# Nanobody design against Redox-active disulfide protein 2

The target is Redox-active disulfide protein 2 from the Parcubacteria group.

Target sequence: MKIEVIGSGCKKCSNLFELTKVVISEMGIKDAVLYSTDINKIITLGLISSPILTIDDKPILVGILPDKEKLKDIISKNI

Starting nanobody, numbered sequentially along the chain: QVQLVESGGGLVQVGGSLRLSCVVSGSVSNMLLMGWYRQAPGKRREMVADIYRNGRTDYAGSVKGRFTISRDNAKKTSYLQMNNVKPEDTGVYYCRLLDYETYWGQGTQVTVSS

Predicted starting complex, target first:
Amino acid sequence: MKIEVIGSGCKKCSNLFELTKVVISEMGIKDAVLYSTDINKIITLGLISSPILTIDDKPILVGILPDKEKLKDIISKNI
Amino acid sequence: QVQLVESGGGLVQVGGSLRLSCVVSGSVSNMLLMGWYRQAPGKRREMVADIYRNGRTDYAGSVKGRFTISRDNAKKTSYLQMNNVKPEDTGVYYCRLLDYETYWGQGTQVTVSS
């Protein structure tokens, strides 16, 4: 399973990345959480906001930083 | 609160056609991505087709050339046109919406009979 946060380098982006690592660890998932600043991924997907969380290259979260419990719920419904 | 309602599922003969619809209700902002997934008994849910707001589409290799996804933004609706269906297309079809976060429909059953 490929878990990736795509961000512009902003604080919301780094916060989502760190929170995603915490949530993935708490869910017992062993896959690494990747971070990318490749903005071409955002443009290619037609998405206009960062950060973006993807699972297996499919975006599941765009432009927001949820709290931990909400992020856990979002991830669990998309794996 | 956002709700996705699938319709158009049912029984279809091998080689036949079926059109699925997914209507979004509730307060949505962007509808950045609309998609269709399917799940056969005992298998993982798999992507079938995605359509982005900019018109880009992606298809699973197993349905390319047979299925077409489209969307009507004014009606907040996505469509999956299923042509030349095969037994392996049998499953529950789920609508997906990405609007900041992901929403899922309840699913509609498609059964392909010989």

Every structure and binding outcome described here is computed rather than measured.

## Contacts from CDR3 and CDR2

Round 1 makes the swap Arg96→Gln in the binder's CDR3, where the arginine hydrogen-bonds to the backbone of target Pro59. Introduced into the binder, it improves predicted affinity, and the variant becomes the reference, the design on which further swaps are made and judged.

Gln96 hydrogen-bonds to target Lys58, which also gains contacts with binder Tyr37 and Asp50. Binder Met47 leaves that lysine, and binder Arg56 loses its hydrogen bond to target Thr44. Removing a positive charge probably helps the lysine settle among polar partners.

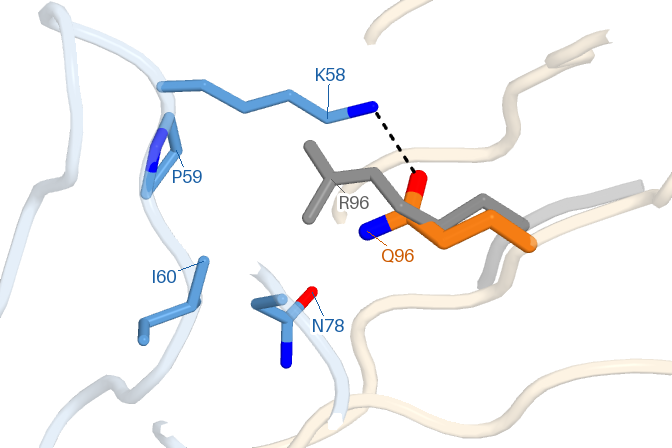
Arg96→Gln near target Lys58 and Pro59, with the old side chain in gray, the new one in orange and target residues in blue. Dashes in these pictures mark polar contacts in a single prediction; only those that persist from model to model count as bonds in the text.

Round 2 combines Tyr52→Phe and Arg56→Ser in CDR2. Both original residues rest on target Leu45, in a helix, and the tyrosine also meets target Pro59. The predicted effect on target engagement is a large reduction. Phe52 keeps target Leu45 but trades Pro59 for Leu47, while Ser56 only grazes Leu45. Thinner packing may be responsible, though the two swaps cannot be separated.

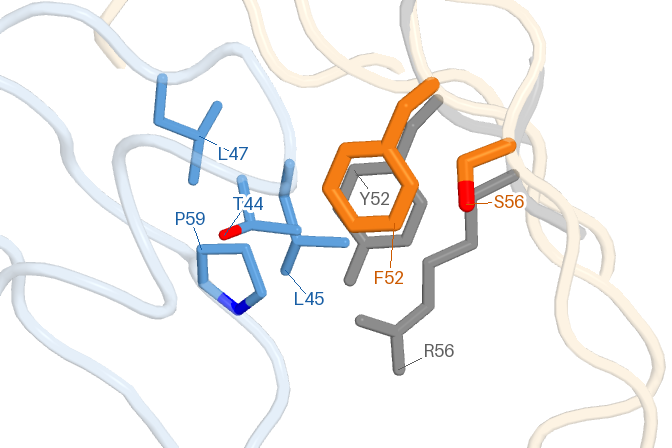
Tyr52→Phe and Arg56→Ser with target Thr44, Leu45, Leu47 and Pro59.

Round 3 tries Glu101→Tyr in CDR3, where the glutamate forms a salt bridge with target Lys70. The variant's predicted affinity decreases. Tyr101 lies against target Leu61, Ile64, Lys70 and Ile74, and binder Thr102 gains packing on target Ile60. In this setting, the added nonpolar contact apparently does not make up for the lost charge pair.

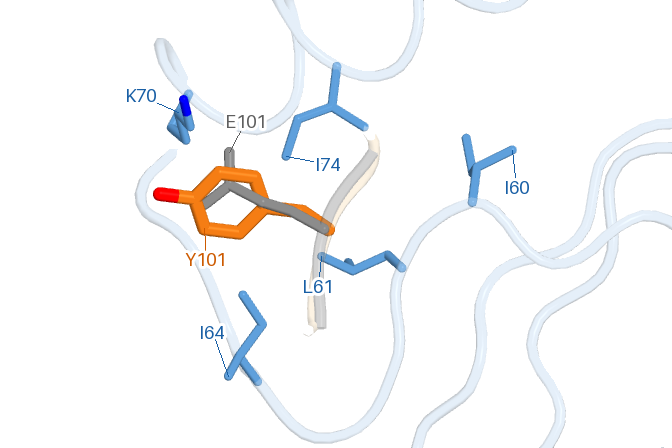
Glu101→Tyr among target Leu61, Ile64, Lys70 and Ile74.

Round 4 tests Tyr100→Glu in CDR3. The tyrosine touches target Ile48 and Ile64, and its backbone hydrogen-bonds to that of target Val62. Following the swap, the binder is expected to bind about as tightly as the reference, which stays unchanged. Glu100 keeps the backbone bond and the Ile64 contact, and binder Arg56 regains its bond to target Thr44. The aromatic ring seems dispensable.

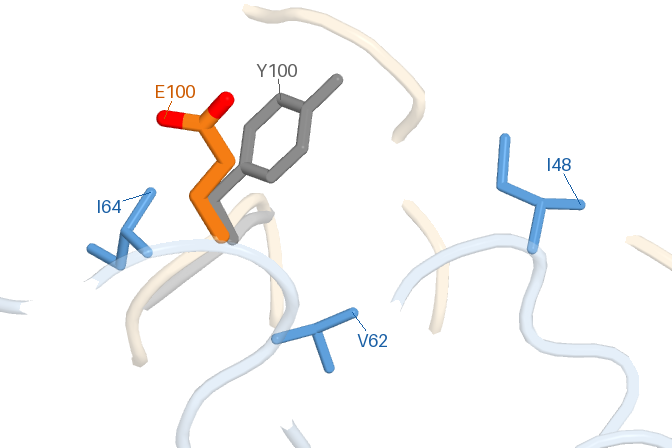
Tyr100→Glu beside target Ile48, Val62 and Ile64.

## Around target Pro59 and Val62

Round 5 pairs Leu98→Arg with Tyr100→Phe in CDR3. Leu98 sits on Pro59, Ile60 and Val62 of a target strand, and Tyr100 meets target Ile48, Val62 and Ile64. Introduced together, the swaps severely compromise predicted affinity. The binder cannot be placed reliably, so its new contacts are unknown. A charge forced onto the nonpolar strand is a plausible cause, but neither swap is tested alone.

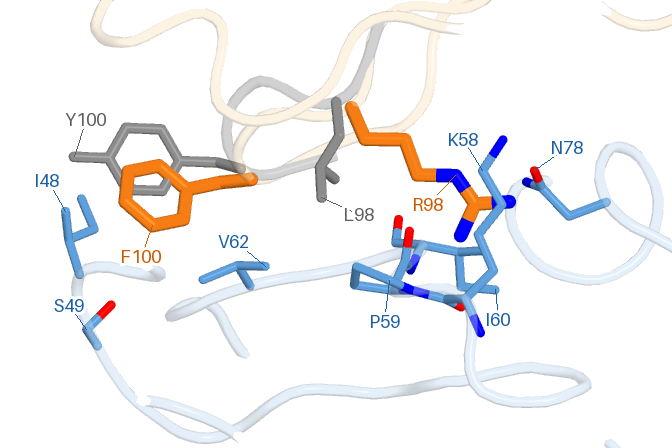
Leu98→Arg and Tyr100→Phe laid onto the earlier design's pose, near target Ile48, Pro59, Ile60 and Val62.

Round 6 changes only that strand-facing leucine, with Leu98→Asn. The effect on modelled engagement is a steep drop from the reference, and no dependable binding arrangement emerges. Asparagine is close to leucine in size but polar, which suggests that this patch needs a hydrophobic partner.

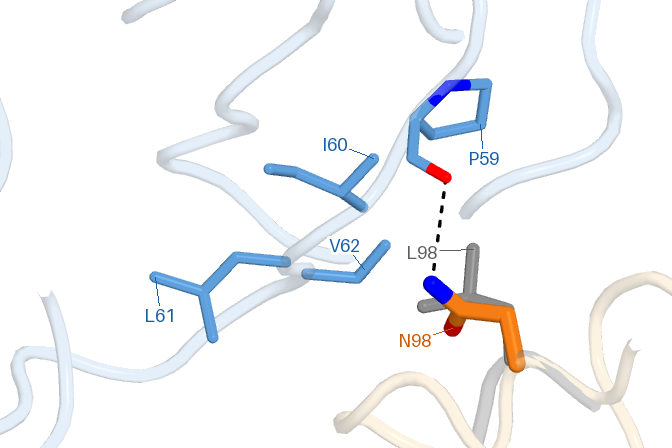
Leu98→Asn over the target strand from Pro59 to Val62.

Round 7 makes Tyr52→Gln and Tyr100→Gln. The first ring covers target Leu45 and Pro59, and the second target Ile48 and Ile64. The variant's predicted affinity falls sharply, and its position on the target is uncertain. Since binder position 100 tolerates glutamate, suspicion falls on the loss of Tyr52, although this pair cannot establish that.

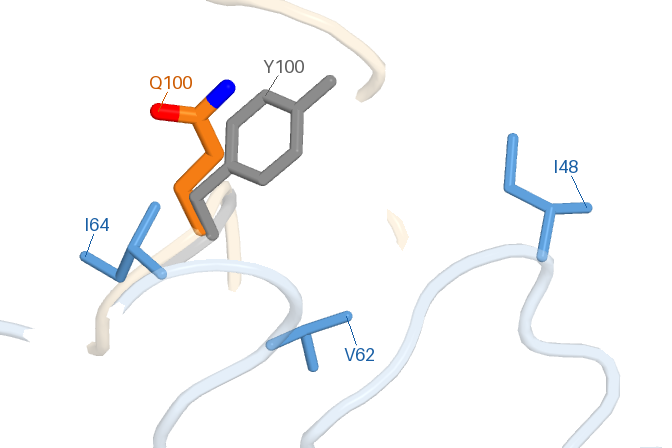
Tyr100→Gln, one of the round's two swaps, with target Ile48, Val62 and Ile64.

Round 8 tries Leu98→Tyr at the contact with target Pro59, Ile60 and Val62. Following this swap, the binder is predicted to bind far less tightly. There is no trustworthy complex to inspect, but a long, rigid ring with a hydroxyl may not fit the space that leucine fills.

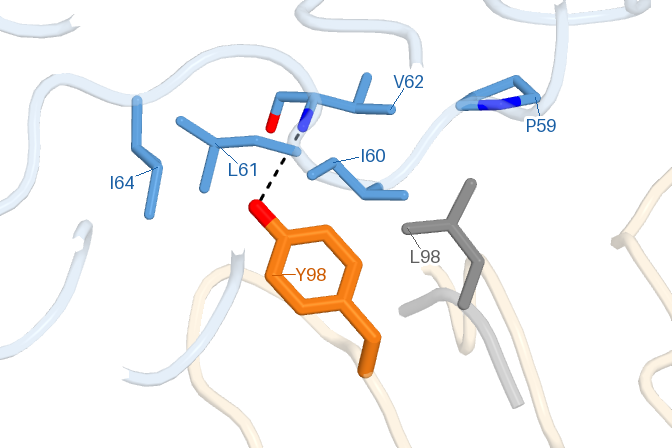
Leu98→Tyr with target Pro59 to Val62 and Ile64.

## CDR2 and target Lys58

Round 9 makes Asp50→Glu in CDR2, where the aspartate lies against target Lys58 and forms a salt bridge with it. Introduced into the binder, the longer acid gives a much lower predicted affinity. Glu50 keeps both interactions, and binder Glu101 adds a contact with target Ile74, so the contacts do not explain the loss.

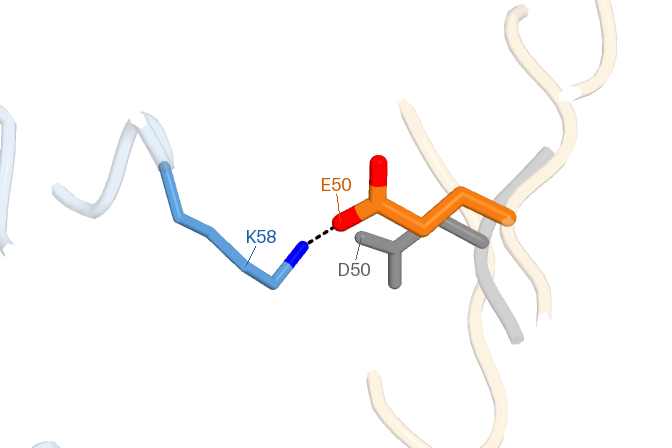
Asp50→Glu next to target Lys58.

Round 10 tests Asp50→Arg at the same salt bridge. The computed effect on engagement is a large reduction, with no reliable placement of the binder. Arginine would put a positive charge beside target Lys58, so repulsion is likely. Both replacements are also longer than aspartate, hinting that size matters here as well as charge.

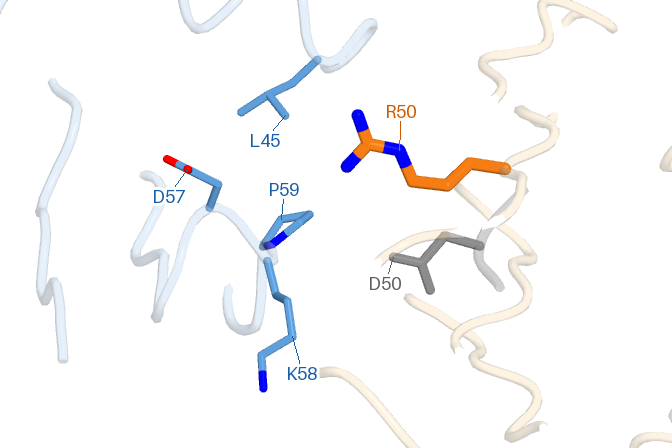
Asp50→Arg with target Leu45, Asp57, Lys58 and Pro59.

## CDR3 along the target strand

Round 11 combines Tyr100→Leu and Thr102→Asp. Tyr100 contacts target Ile48, Val62 and Ile64, while Thr102 hydrogen-bonds to the backbone of target Ile60 through both main chain and side chain, and touches target Asn78. The variant's predicted affinity decreases greatly.

Leu100 retains target Val62 and Ile64, but Asp102 gives up Ile60 and bonds only to Asn78. Binder framework residues Arg45 and Trp104 also lose their hydrogen bonds to the backbone of target Lys77. Disrupted strand pairing may be loosening the neighboring contacts, though neither swap is isolated.

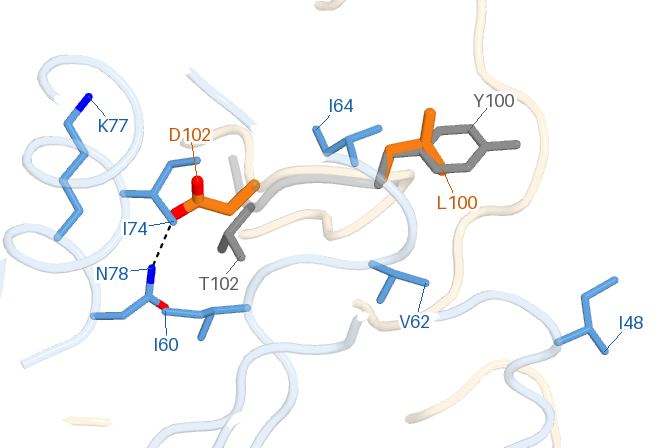
Tyr100→Leu and Thr102→Asp with target Ile60, Val62, Ile64, Lys77 and Asn78.

Round 12 applies Leu98→Gly to the side chain covering target Pro59, Ile60 and Val62. After the swap, the binder is expected to bind much more weakly, and its orientation is unresolved. Glycine probably leaves the patch uncovered and makes CDR3 more flexible.

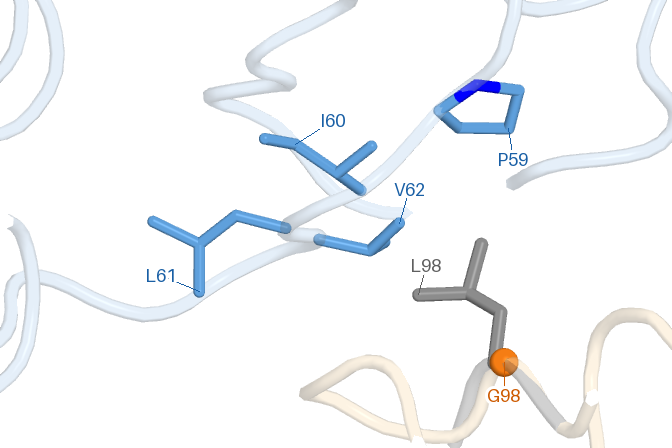
Leu98→Gly facing target Pro59, Ile60, Leu61 and Val62.

Round 13 tries Tyr100→Arg, replacing the ring that touches target Ile48 and Ile64. Introduced into the binder, it leaves predicted affinity about the same and is not carried forward. Arg100 keeps only the backbone hydrogen bond with target Val62. With either charge tolerated, this position appears to contribute mainly through its backbone.

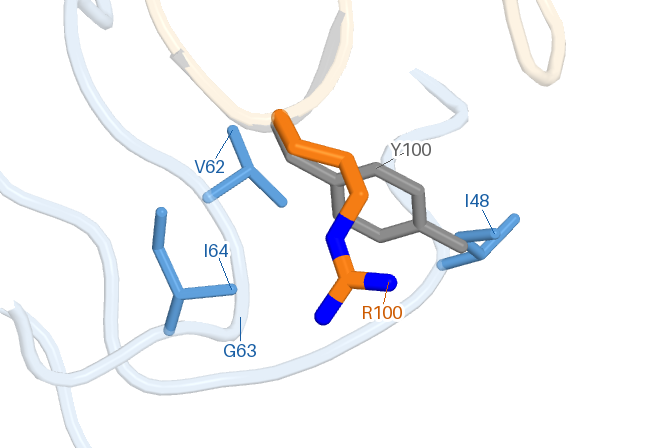
Tyr100→Arg near target Ile48, Val62, Gly63 and Ile64.

## CDR2 and the helix at target Thr44

Round 14 makes Arg56→Ile in CDR2, where the arginine leans on target Leu45. The predicted effect on engagement is an improvement, and this variant, carrying Gln96 and Ile56, becomes the reference. Ile56 packs against both Thr44 and Leu45 of the target. Meanwhile, target Lys58 gains a salt bridge with binder Asp58 and loses its hydrogen bond with binder Tyr37. A compact hydrophobic side chain likely suits this helix, and removing another positive charge may help the new ion pair form.

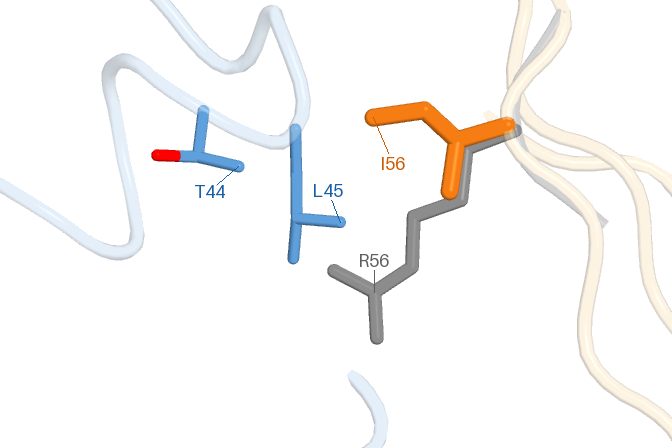
Arg56→Ile against target Thr44 and Leu45.

## CDR3 between the strand and the helix at target Lys70

Round 15 tests Tyr100→Val. In the current reference, the tyrosine touches target Ile64 and pairs its backbone with target Val62. The variant's predicted affinity decreases. Val100 makes the same contacts, so they offer no explanation, but the side chain here is evidently not an entirely free choice.

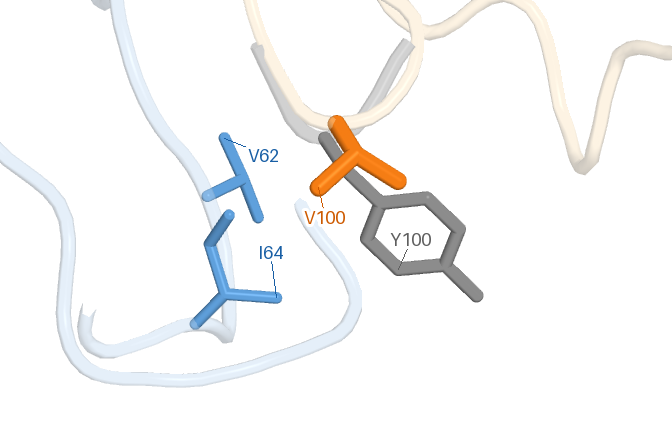
Tyr100→Val beside target Val62 and Ile64.

Round 16 makes Leu98→Phe, again opposite target Pro59, Ile60 and Val62. Following the swap, the binder is predicted to bind far less tightly and has no well-defined place on the target. Hydrophobicity alone therefore seems insufficient. Taken with the other replacements, this points to a need for leucine's size and shape too.

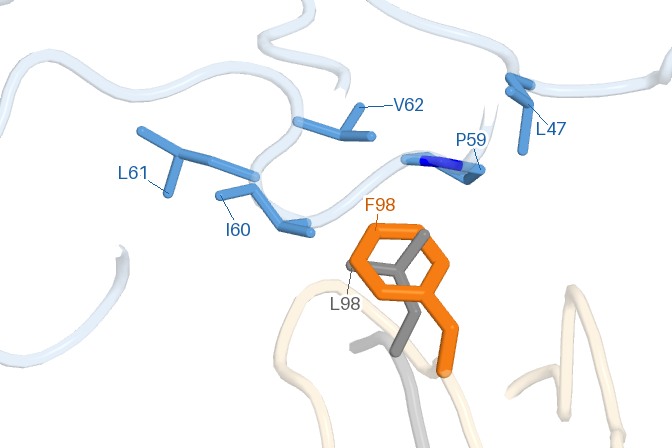
Leu98→Phe with target Leu47 and Pro59 to Val62.

Round 17 combines Tyr100→Leu and Glu101→Tyr. The old tyrosine contacts target Val62 and Ile64, and the glutamate forms the salt bridge with target Lys70. Introduced together, the swaps improve predicted affinity, and both enter the reference.

Leu100 preserves the contacts at its position. Tyr101 packs against target Leu61, Lys70 and Ile74 and hydrogen-bonds to the lysine. Binder Thr102 shifts its side-chain hydrogen bond from target Ile60 to Asn78. In round 3, Tyr101 lacks the bond to Lys70 and is unfavorable, so a smaller neighbor may let its ring sit better. However, Ile56 is now present too and Leu100 is never tested alone, so neither swap can take the credit.

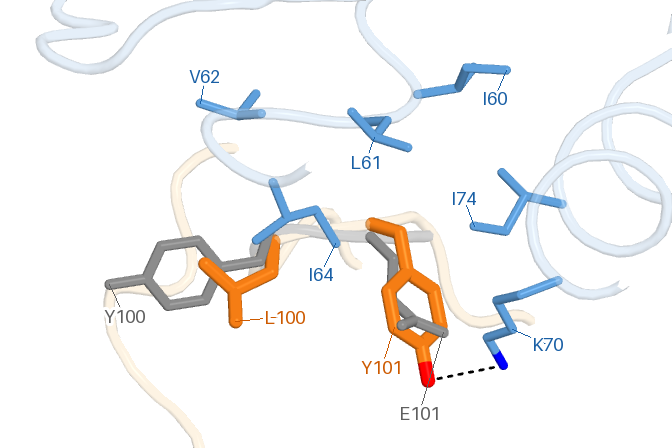
Tyr100→Leu and Glu101→Tyr among target Leu61, Val62, Ile64, Lys70 and Ile74.

Round 18 pairs Leu100→Phe with Thr102→Asn. Leu100 meets target Val62 and Ile64, while Thr102 packs against and hydrogen-bonds to target Ile60 and Asn78. The effect on predicted engagement is a large reduction. Both new residues reproduce the old contacts, which leaves the loss unexplained and attributable to either swap or both.

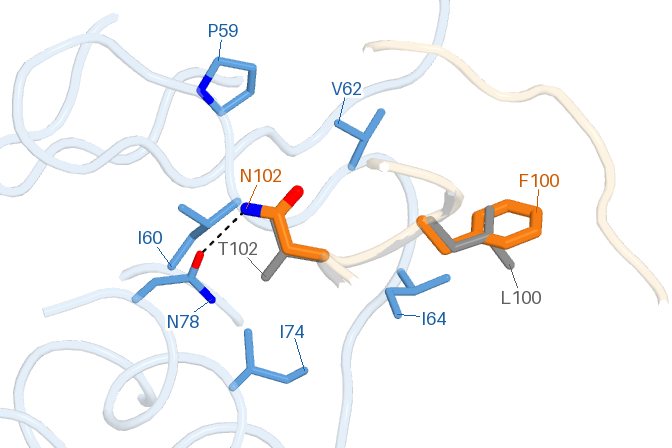
Leu100→Phe and Thr102→Asn with target Ile60, Val62, Ile64 and Asn78.

## The whole interface

The best design is the reference from round 17, carrying Arg56→Ile, Arg96→Gln, Tyr100→Leu and Glu101→Tyr. Its predicted binding is far better than that of the starting nanobody, and its interface is modelled with confidence.

Final sequence: QVQLVESGGGLVQVGGSLRLSCVVSGSVSNMLLMGWYRQAPGKRREMVADIYRNGITDYAGSVKGRFTISRDNAKKTSYLQMNNVKPEDTGVYYCQLLDLYTYWGQGTQVTVSS

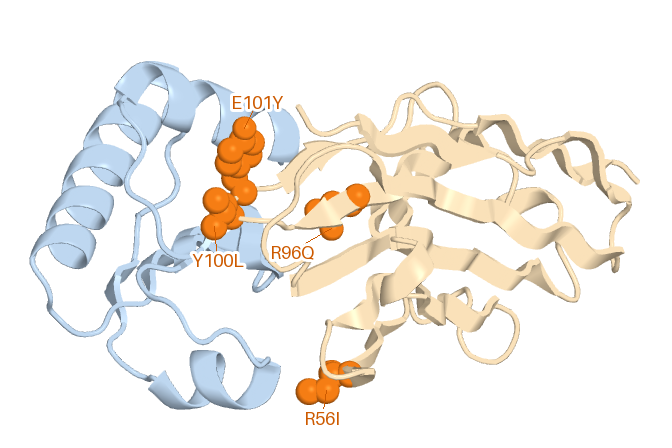
The final complex, with the target in pale blue, the binder in pale orange and side chains that differ from the start as orange spheres.

The predictions favor a CDR3 that pairs with the target strand, with the backbones of binder positions 100 and 102 bonded to target Val62 and Ile60. They strongly favor leucine at binder position 98, over the strand's nonpolar surface. Threonine is the safest choice at 102, although its replacements occur only in pairs. Position 100 accepts tyrosine, glutamate or arginine about equally, and leucine there is favored together with Tyr101, which reaches target Lys70 and Ile74.

Around target Lys58, the predictions favor short acids and a neutral polar residue, supplied by binder Asp50, Asp58 and Gln96. At target Thr44 and Leu45, they favor binder Ile56 with Tyr52 retained. Binder Leu32 and Leu33 add nonpolar packing, and binder Arg45 and Trp104 hydrogen-bond at the helix bearing target Lys77 and Asn78, but these positions are untested.

The predictions argue against aromatic residues, asparagine or glycine at binder position 98, a longer or positive side chain at 50, valine at 100, and assuming that Tyr101 helps by itself. They also disfavor arginine at binder positions 56 and 96, where the neutral replacements do better.